The starting design is an antibody Fv modelled against the strands, one helix and the adjoining loops of large ribosomal subunit protein eL31 from Aeropyrum pernix.

Target: MPSEGTWVYVVNLRRVYWGRRTRRAIRAVRMVREFVRRHTKADEVVIDNELNNYIWSRSREKPPARVKIIVSIREEEPEEGGERIRKAVVRLAGRKLRPGRYKG

Starting design: VH: QVQLQQSGPRLVRPSQTLSLTCAISGDSVSSDSAAWSWIRQSPSRGLEWLGRTYYRSDWYNDYAVSVKSRITVNPDTSRNQFTLQLNSVTPEDTALYYCARHDYDYFGYYFDYWGQGTLVTVSS VL: QSALTQPASVSGSPGQSITISCTGTSSDVGGWNYVSWYQQHPDKAPKVLLYEVSNRPSGVSSRFSGSKSGNTASLTISGLQAEDQADYHCSSYTYDSTYVFGGGTKLTVL

Binder residues are marked VH or VL and numbered sequentially along each chain; unmarked residues belong to the target. CDR-H3 lies along the stretch from R91 to L97, and CDR-H2 meets the helix at E50, N53 and S57. The VL loops cover D48, N49, R74, V89 and R91.

All structures and outcomes here are computed predictions, not measurements. Each round edits the parent sequence, the best design so far.

## Round 1

What comes of VH Y104→T / VL Y93→N / VL Y95→N? VH Y104 rests against E50 and L92 to G94, VL Y93 hydrogen-bonds to D48, and VL Y95 lies on K87 and V89.

Predicted affinity falls sharply, and the complex cannot be modelled reliably. Losing so much aromatic surface is the likely cause, though no single edit can be blamed.

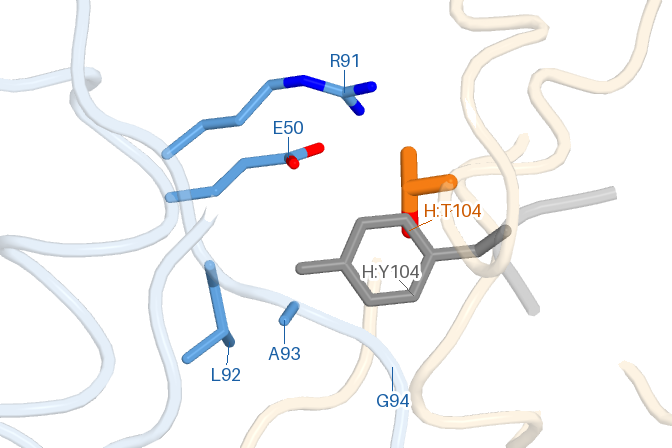
VH Y104→T near E50 and R91 to G94, with the old side chain gray, the new one orange and target residues blue. Only one of the repeated predictions is pictured each time, with dashes for its possible hydrogen bonds; some don't hold up in repeat predictions, and the text doesn't count them.

## Round 2

VL Y99 makes no lasting contact with the target, so what does VL Y99→W do?

It is predicted to be tolerated, without gain, and the parent sequence stands. The tryptophan also stays clear of the target, which probably explains the indifference.

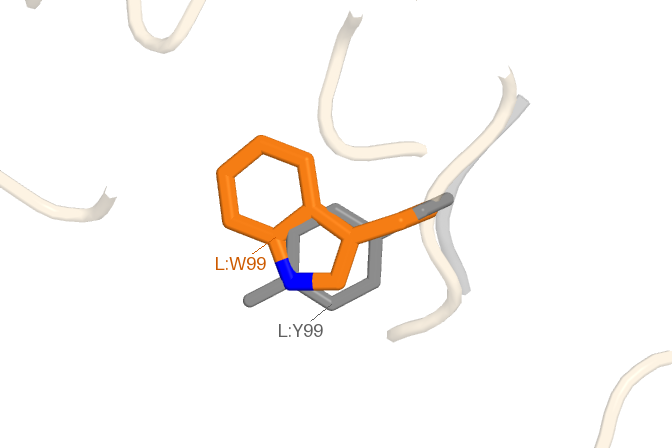
VL Y99→W, with no target residue close enough to show.

## Round 3

How does VH Y106→S / VL Y99→W fare, given that VH Y106 leans on K96?

Predicted affinity holds level, and neither edit is kept. VH S106 hydrogen-bonds to R91 through its backbone, but the binder shifts and CDR-H2 loses bonds to N53. These changes may cancel.

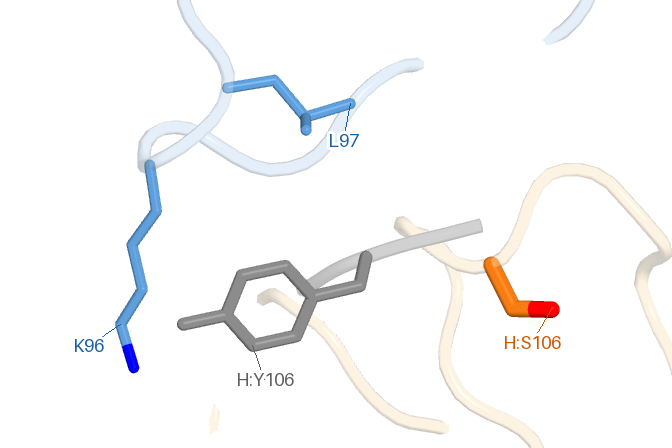
VH Y106→S beside K96 and L97.

## Round 4

What about VH Y106→S / VL N33→D / VL Y99→W, which also replaces an asparagine hydrogen-bonded to R74?

This design is predicted to bind about as well as the parent sequence, which stays. VL D33 forms a salt bridge with R74, while VH S106 only grazes R91. VH Y104 loses its hold on L92 and G94, perhaps offsetting the new charge pair.

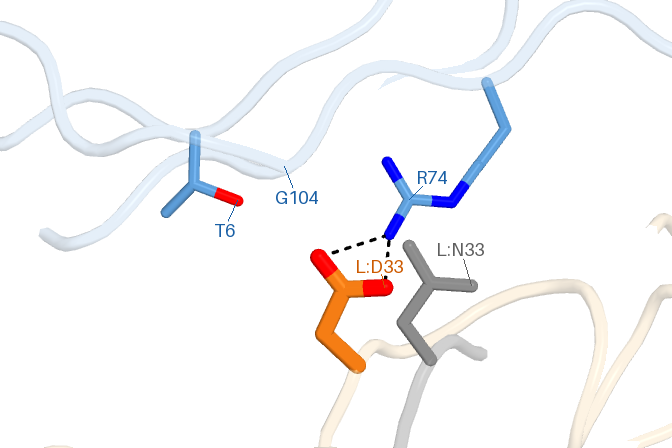
VL N33→D with T6, R74 and G104.

## Round 5

What follows from VH Y106→E / VL N33→D / VL S36→T / VL Y99→W? The first two old residues touch K96 and R74 respectively; the others have no regular target partner.

Predicted affinity rises slightly, and all four edits are carried forward. VL D33 pairs with R74, the VH E106 backbone bonds to R91, and VL E52 gains a salt bridge to K103. Added negative charge plausibly suits this basic surface, but no edit is isolated.

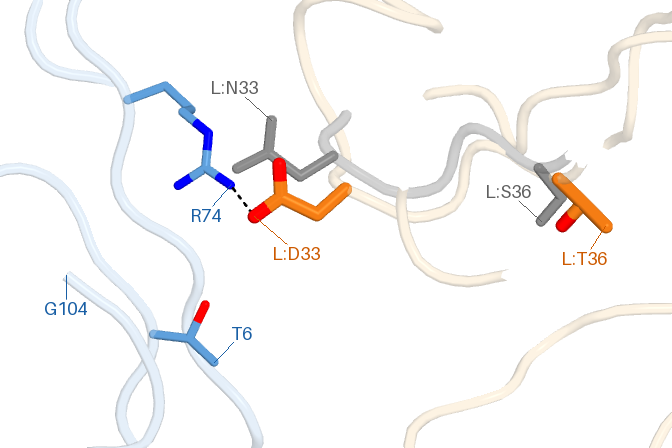
VL N33→D / VL S36→T with T6, R74 and G104.

## Round 6

VH E106 has that backbone bond to R91, and VL E52 its bridge to K103. What happens with VH E106→L / VL E52→Y?

The pair is computed to be favorable and joins the parent sequence. VH L106 settles against T6, I70, L97 and Y102, taking over I70 and L97 from VH F107, while VL Y52 meets G104. Covering this largely hydrophobic patch may help, although the tyrosine could equally account for the gain.

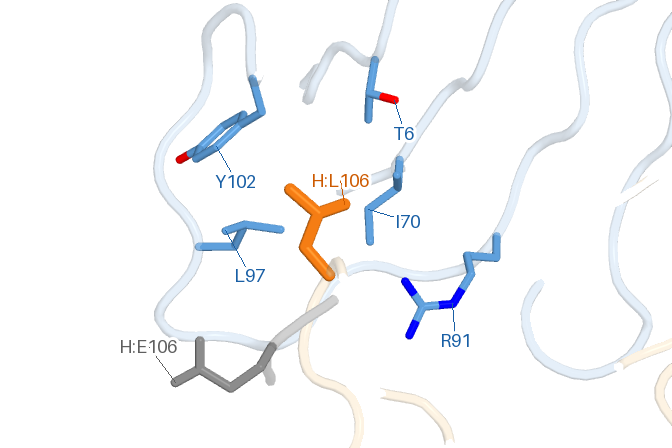
VH E106→L among T6, I70, L97 and Y102, with the old binder overlaid on the new pose.

## Round 7

Where does VH S33→W / VH D58→L lead? VH S33 has no consistent target contact, and VH D58 just brushes the target's S57.

The design is predicted to bind worse and is dropped. The leucine rests on the target's S57, and the tryptophan skims G94 and R95. Salt bridges from VH D32 to R95 and VH R56 to E50 disappear, probably costing more than the modest packing returns.

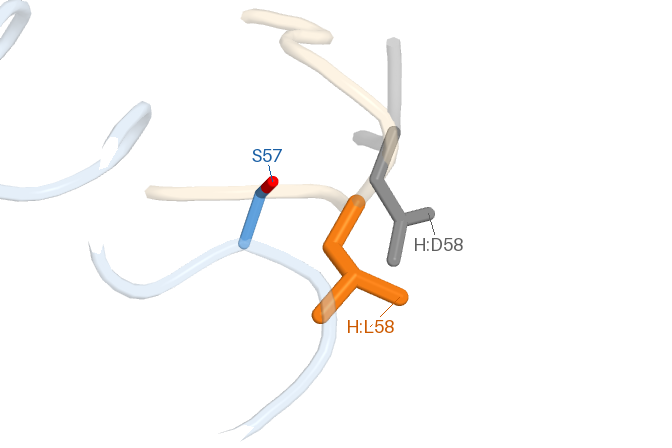
VH D58→L beside the target's S57.

## Round 8

What is the effect of VH L106→S / VL T36→L / VL D96→S? VH L106 covers the hydrophobic patch, VL T36 is off the interface, and the VL D96 backbone bonds to N49.

The set is predicted to be slightly advantageous and is adopted. Both serines touch the target only lightly, but VH Y104 and VH D105 gain hydrogen bonds to the backbone of G94 and R95. A resettled CDR-H3 may make up for the leucine's lost packing.

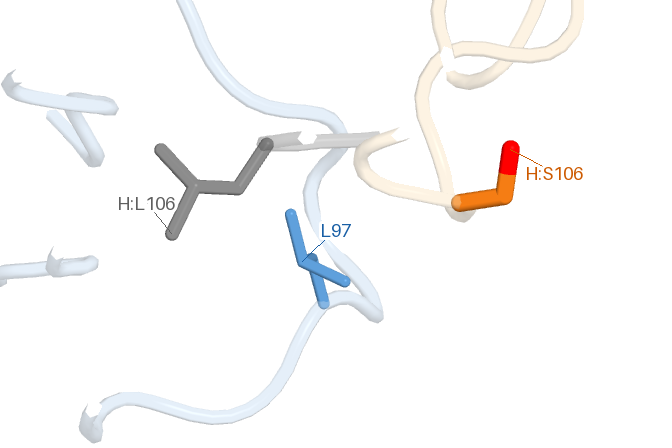
VH L106→S near L97, with the old binder overlaid on the new pose.

## Round 9

VL W32 lies on D48 and V89, VL Y34 rests on R91 and hydrogen-bonds to it, and VL L36 has no target partner. How does VL W32→Y / VL Y34→W / VL L36→T turn out?

It is predicted to be severely damaging and is discarded. VL Y32 keeps only V89, while VL W34 spreads over S72, V89 and R91 without the hydrogen bond. Nearby bonds to S72 and K87 also vanish, suggesting that the exchanged rings fit these strands poorly.

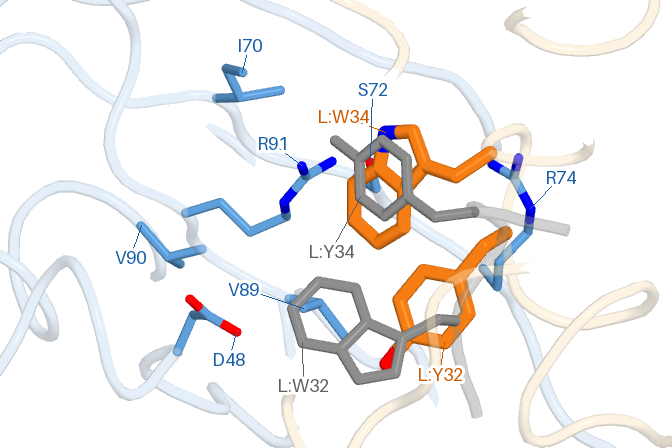
VL W32→Y / VL Y34→W against D48, S72, V89 and R91.

## Round 10

What does VH D58→K / VH R101→K / VH F107→W / VL L36→T bring? VH F107 touches T6 and Y102 and bonds through its backbone to R91. VH D58 grazes the target's S57, and the other two lack stable contacts.

Predicted affinity rises, making this the parent sequence. VH W107 keeps the phenylalanine's contacts and adds I70, L97 and K103, while the other edited residues gain none. The larger ring probably fills the patch more fully, though this round alone cannot establish that.

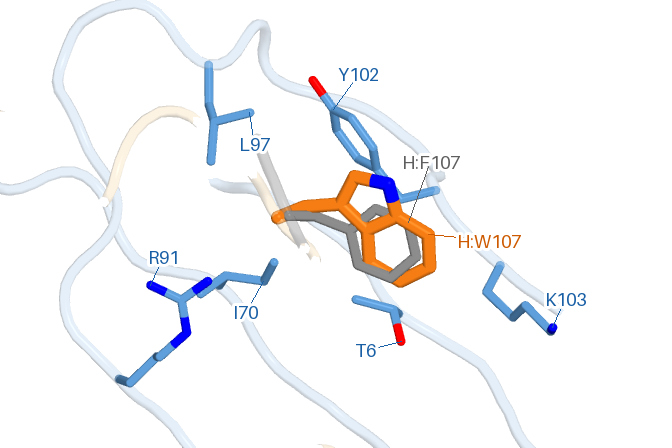
VH F107→W among T6, I70, L97, Y102 and K103.

## Round 11

What if VH Y109→W replaces a tyrosine that lies on R91 and hydrogen-bonds to E50?

Predicted affinity hardly moves, and the edit is set aside. Tryptophan retains the R91 contact without the E50 bond, suggesting that a ring against the arginine matters more than the hydroxyl.

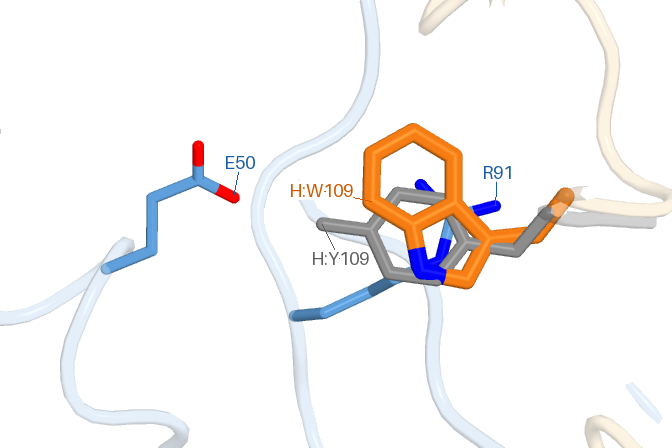
VH Y109→W with E50 and R91.

## Round 12

VH W107 spans T6, I70, L97, Y102 and K103. What does VH W107→F do alone?

The reversal is computed to be unfavorable, so tryptophan stays. Phenylalanine reaches only I70 and Y102 and loses the backbone bond to R91. This isolates a benefit of tryptophan in this parent sequence, most likely its broader coverage.

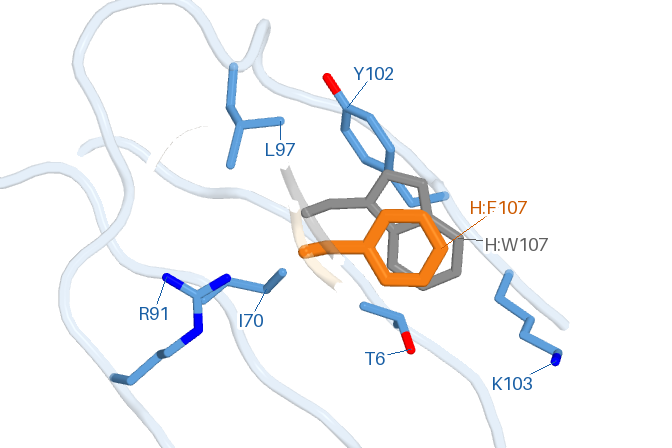
VH W107→F among I70, R91, L97 and Y102.

## Round 13

And VH R56→Y / VH K101→R / VH W107→F? VH R56 lies against the target's Y54 and L92, VH K101 is off the interface, and VH W107 covers the patch.

Predicted affinity falls, and nothing is kept. VH Y56 preserves the arginine's contacts and adds R95 and a bond to the A93 backbone, but VH F107 holds only Y102 and K103. That smaller ring could account for the decline.

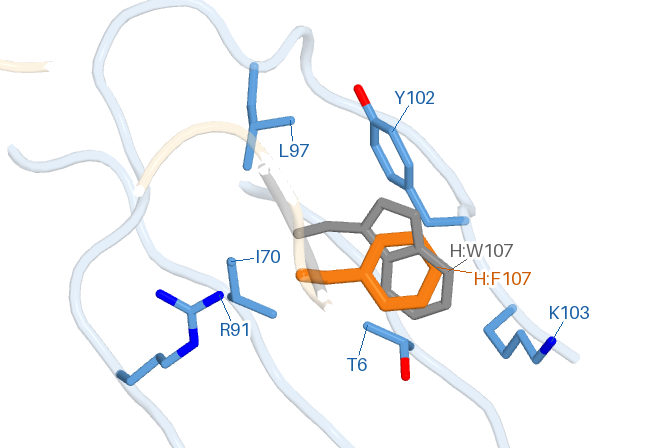
VH W107→F with T6, L97, Y102 and K103.

## Round 14

What does VH S31→E do at a position with no steady partner on the target?

It is computed to be neutral, leaving the parent sequence unchanged. The glutamate forms a salt bridge with R95, while VH S57 loses its bond to the target's S57. Surface charge pairs compete with water, which may limit this one's value alone.

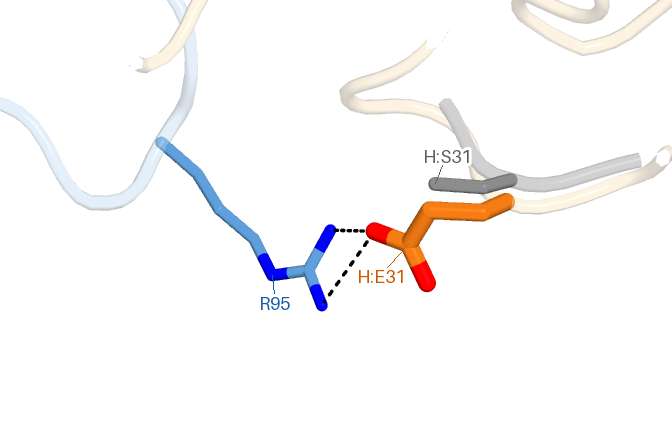
VH S31→E beside R95.

## Round 15

How about VH K101→R / VH W107→F / VL Y34→F? VH K101 has no target partner, VH W107 fills the patch, and VL Y34 hydrogen-bonds to R91.

This combination is predicted to bind worse and is not retained. VL F34 still lies on R91 but lacks the hydroxyl to bond with it, and VH F107 gives up I70, L97 and K103. Either loss may contribute.

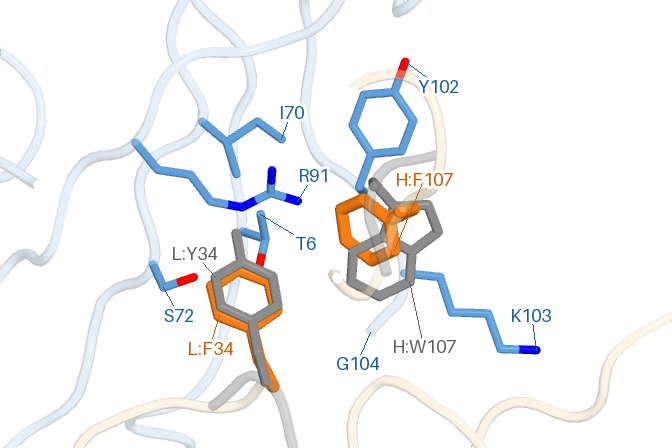
VH W107→F / VL Y34→F with T6, I70, R91 and Y102.

## Round 16

What results from VH S31→E / VH W107→F / VH Y109→W? VH S31 is unengaged, VH W107 occupies the patch, and VH Y109 touches E50 and R91.

The design is predicted to bind slightly better, and all three edits are kept. VH E31 pairs with R95, VH F107 meets T6 and Y102, and VH W109 lies on R91. Singly, two of these edits are computed to be neutral and one unfavorable; the contacts do not explain their joint gain.

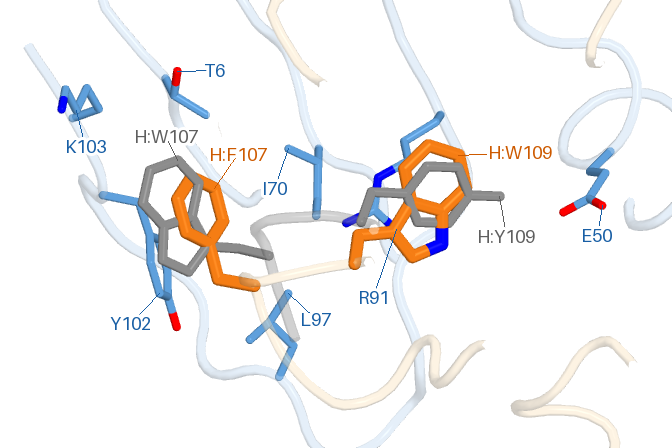
VH W107→F / VH Y109→W with T6, E50, R91 and Y102.

## What does this target want from a binder?

The best design overall comes from round 16: VH: QVQLQQSGPRLVRPSQTLSLTCAISGDSVSEDSAAWSWIRQSPSRGLEWLGRTYYRSKWYNDYAVSVKSRITVNPDTSRNQFTLQLNSVTPEDTALYYCAKHDYDSFGWYFDYWGQGTLVTVSS VL: QSALTQPASVSGSPGQSITISCTGTSSDVGGWDYVTWYQQHPDKAPKVLLYYVSNRPSGVSSRFSGSKSGNTASLTISGLQAEDQADYHCSSYTYSSTWVFGGGTKLTVL

It carries VH S31→E / D58→K / R101→K / Y106→S / Y109→W and VL N33→D / S36→T / E52→Y / D96→S / Y99→W. It is predicted to bind far better than the start, with moderate confidence in the modelled interface.

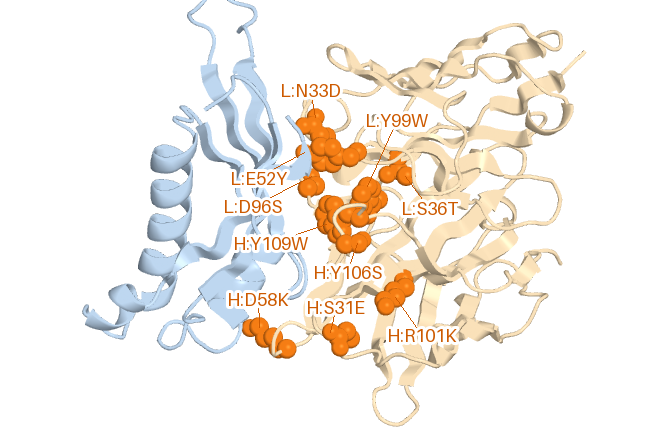
The final complex, with the target pale blue, the binder pale orange and side chains that differ from the start as orange spheres.

The predictions favor an aromatic core: VH Y104 by E50 and G94, VL W32 and VL Y34 around V89 and R91, VL Y93 at D48, VL Y95 at K87, and tyrosine or tryptophan at VH 109 against R91. The patch around T6 and Y102 suits a ring at VH 107. Tryptophan is preferred in the direct comparison, but phenylalanine serves alongside VH E31 and VH W109. Next door, serine suffices at VH 106.

Around that core, the favored design matches charges, with VH E31 and VH D32 at R95, VL D33 at R74 and VH R52 at E50, though one added salt bridge need not raise predicted affinity.

The predictions argue against shrinking the interface tyrosines together, exchanging the rings at VL 32 and VL 34, or placing bulky hydrophobic residues at both VH 33 and VH 58. They also favor testing edits in combination, since the separate effects do not always add up.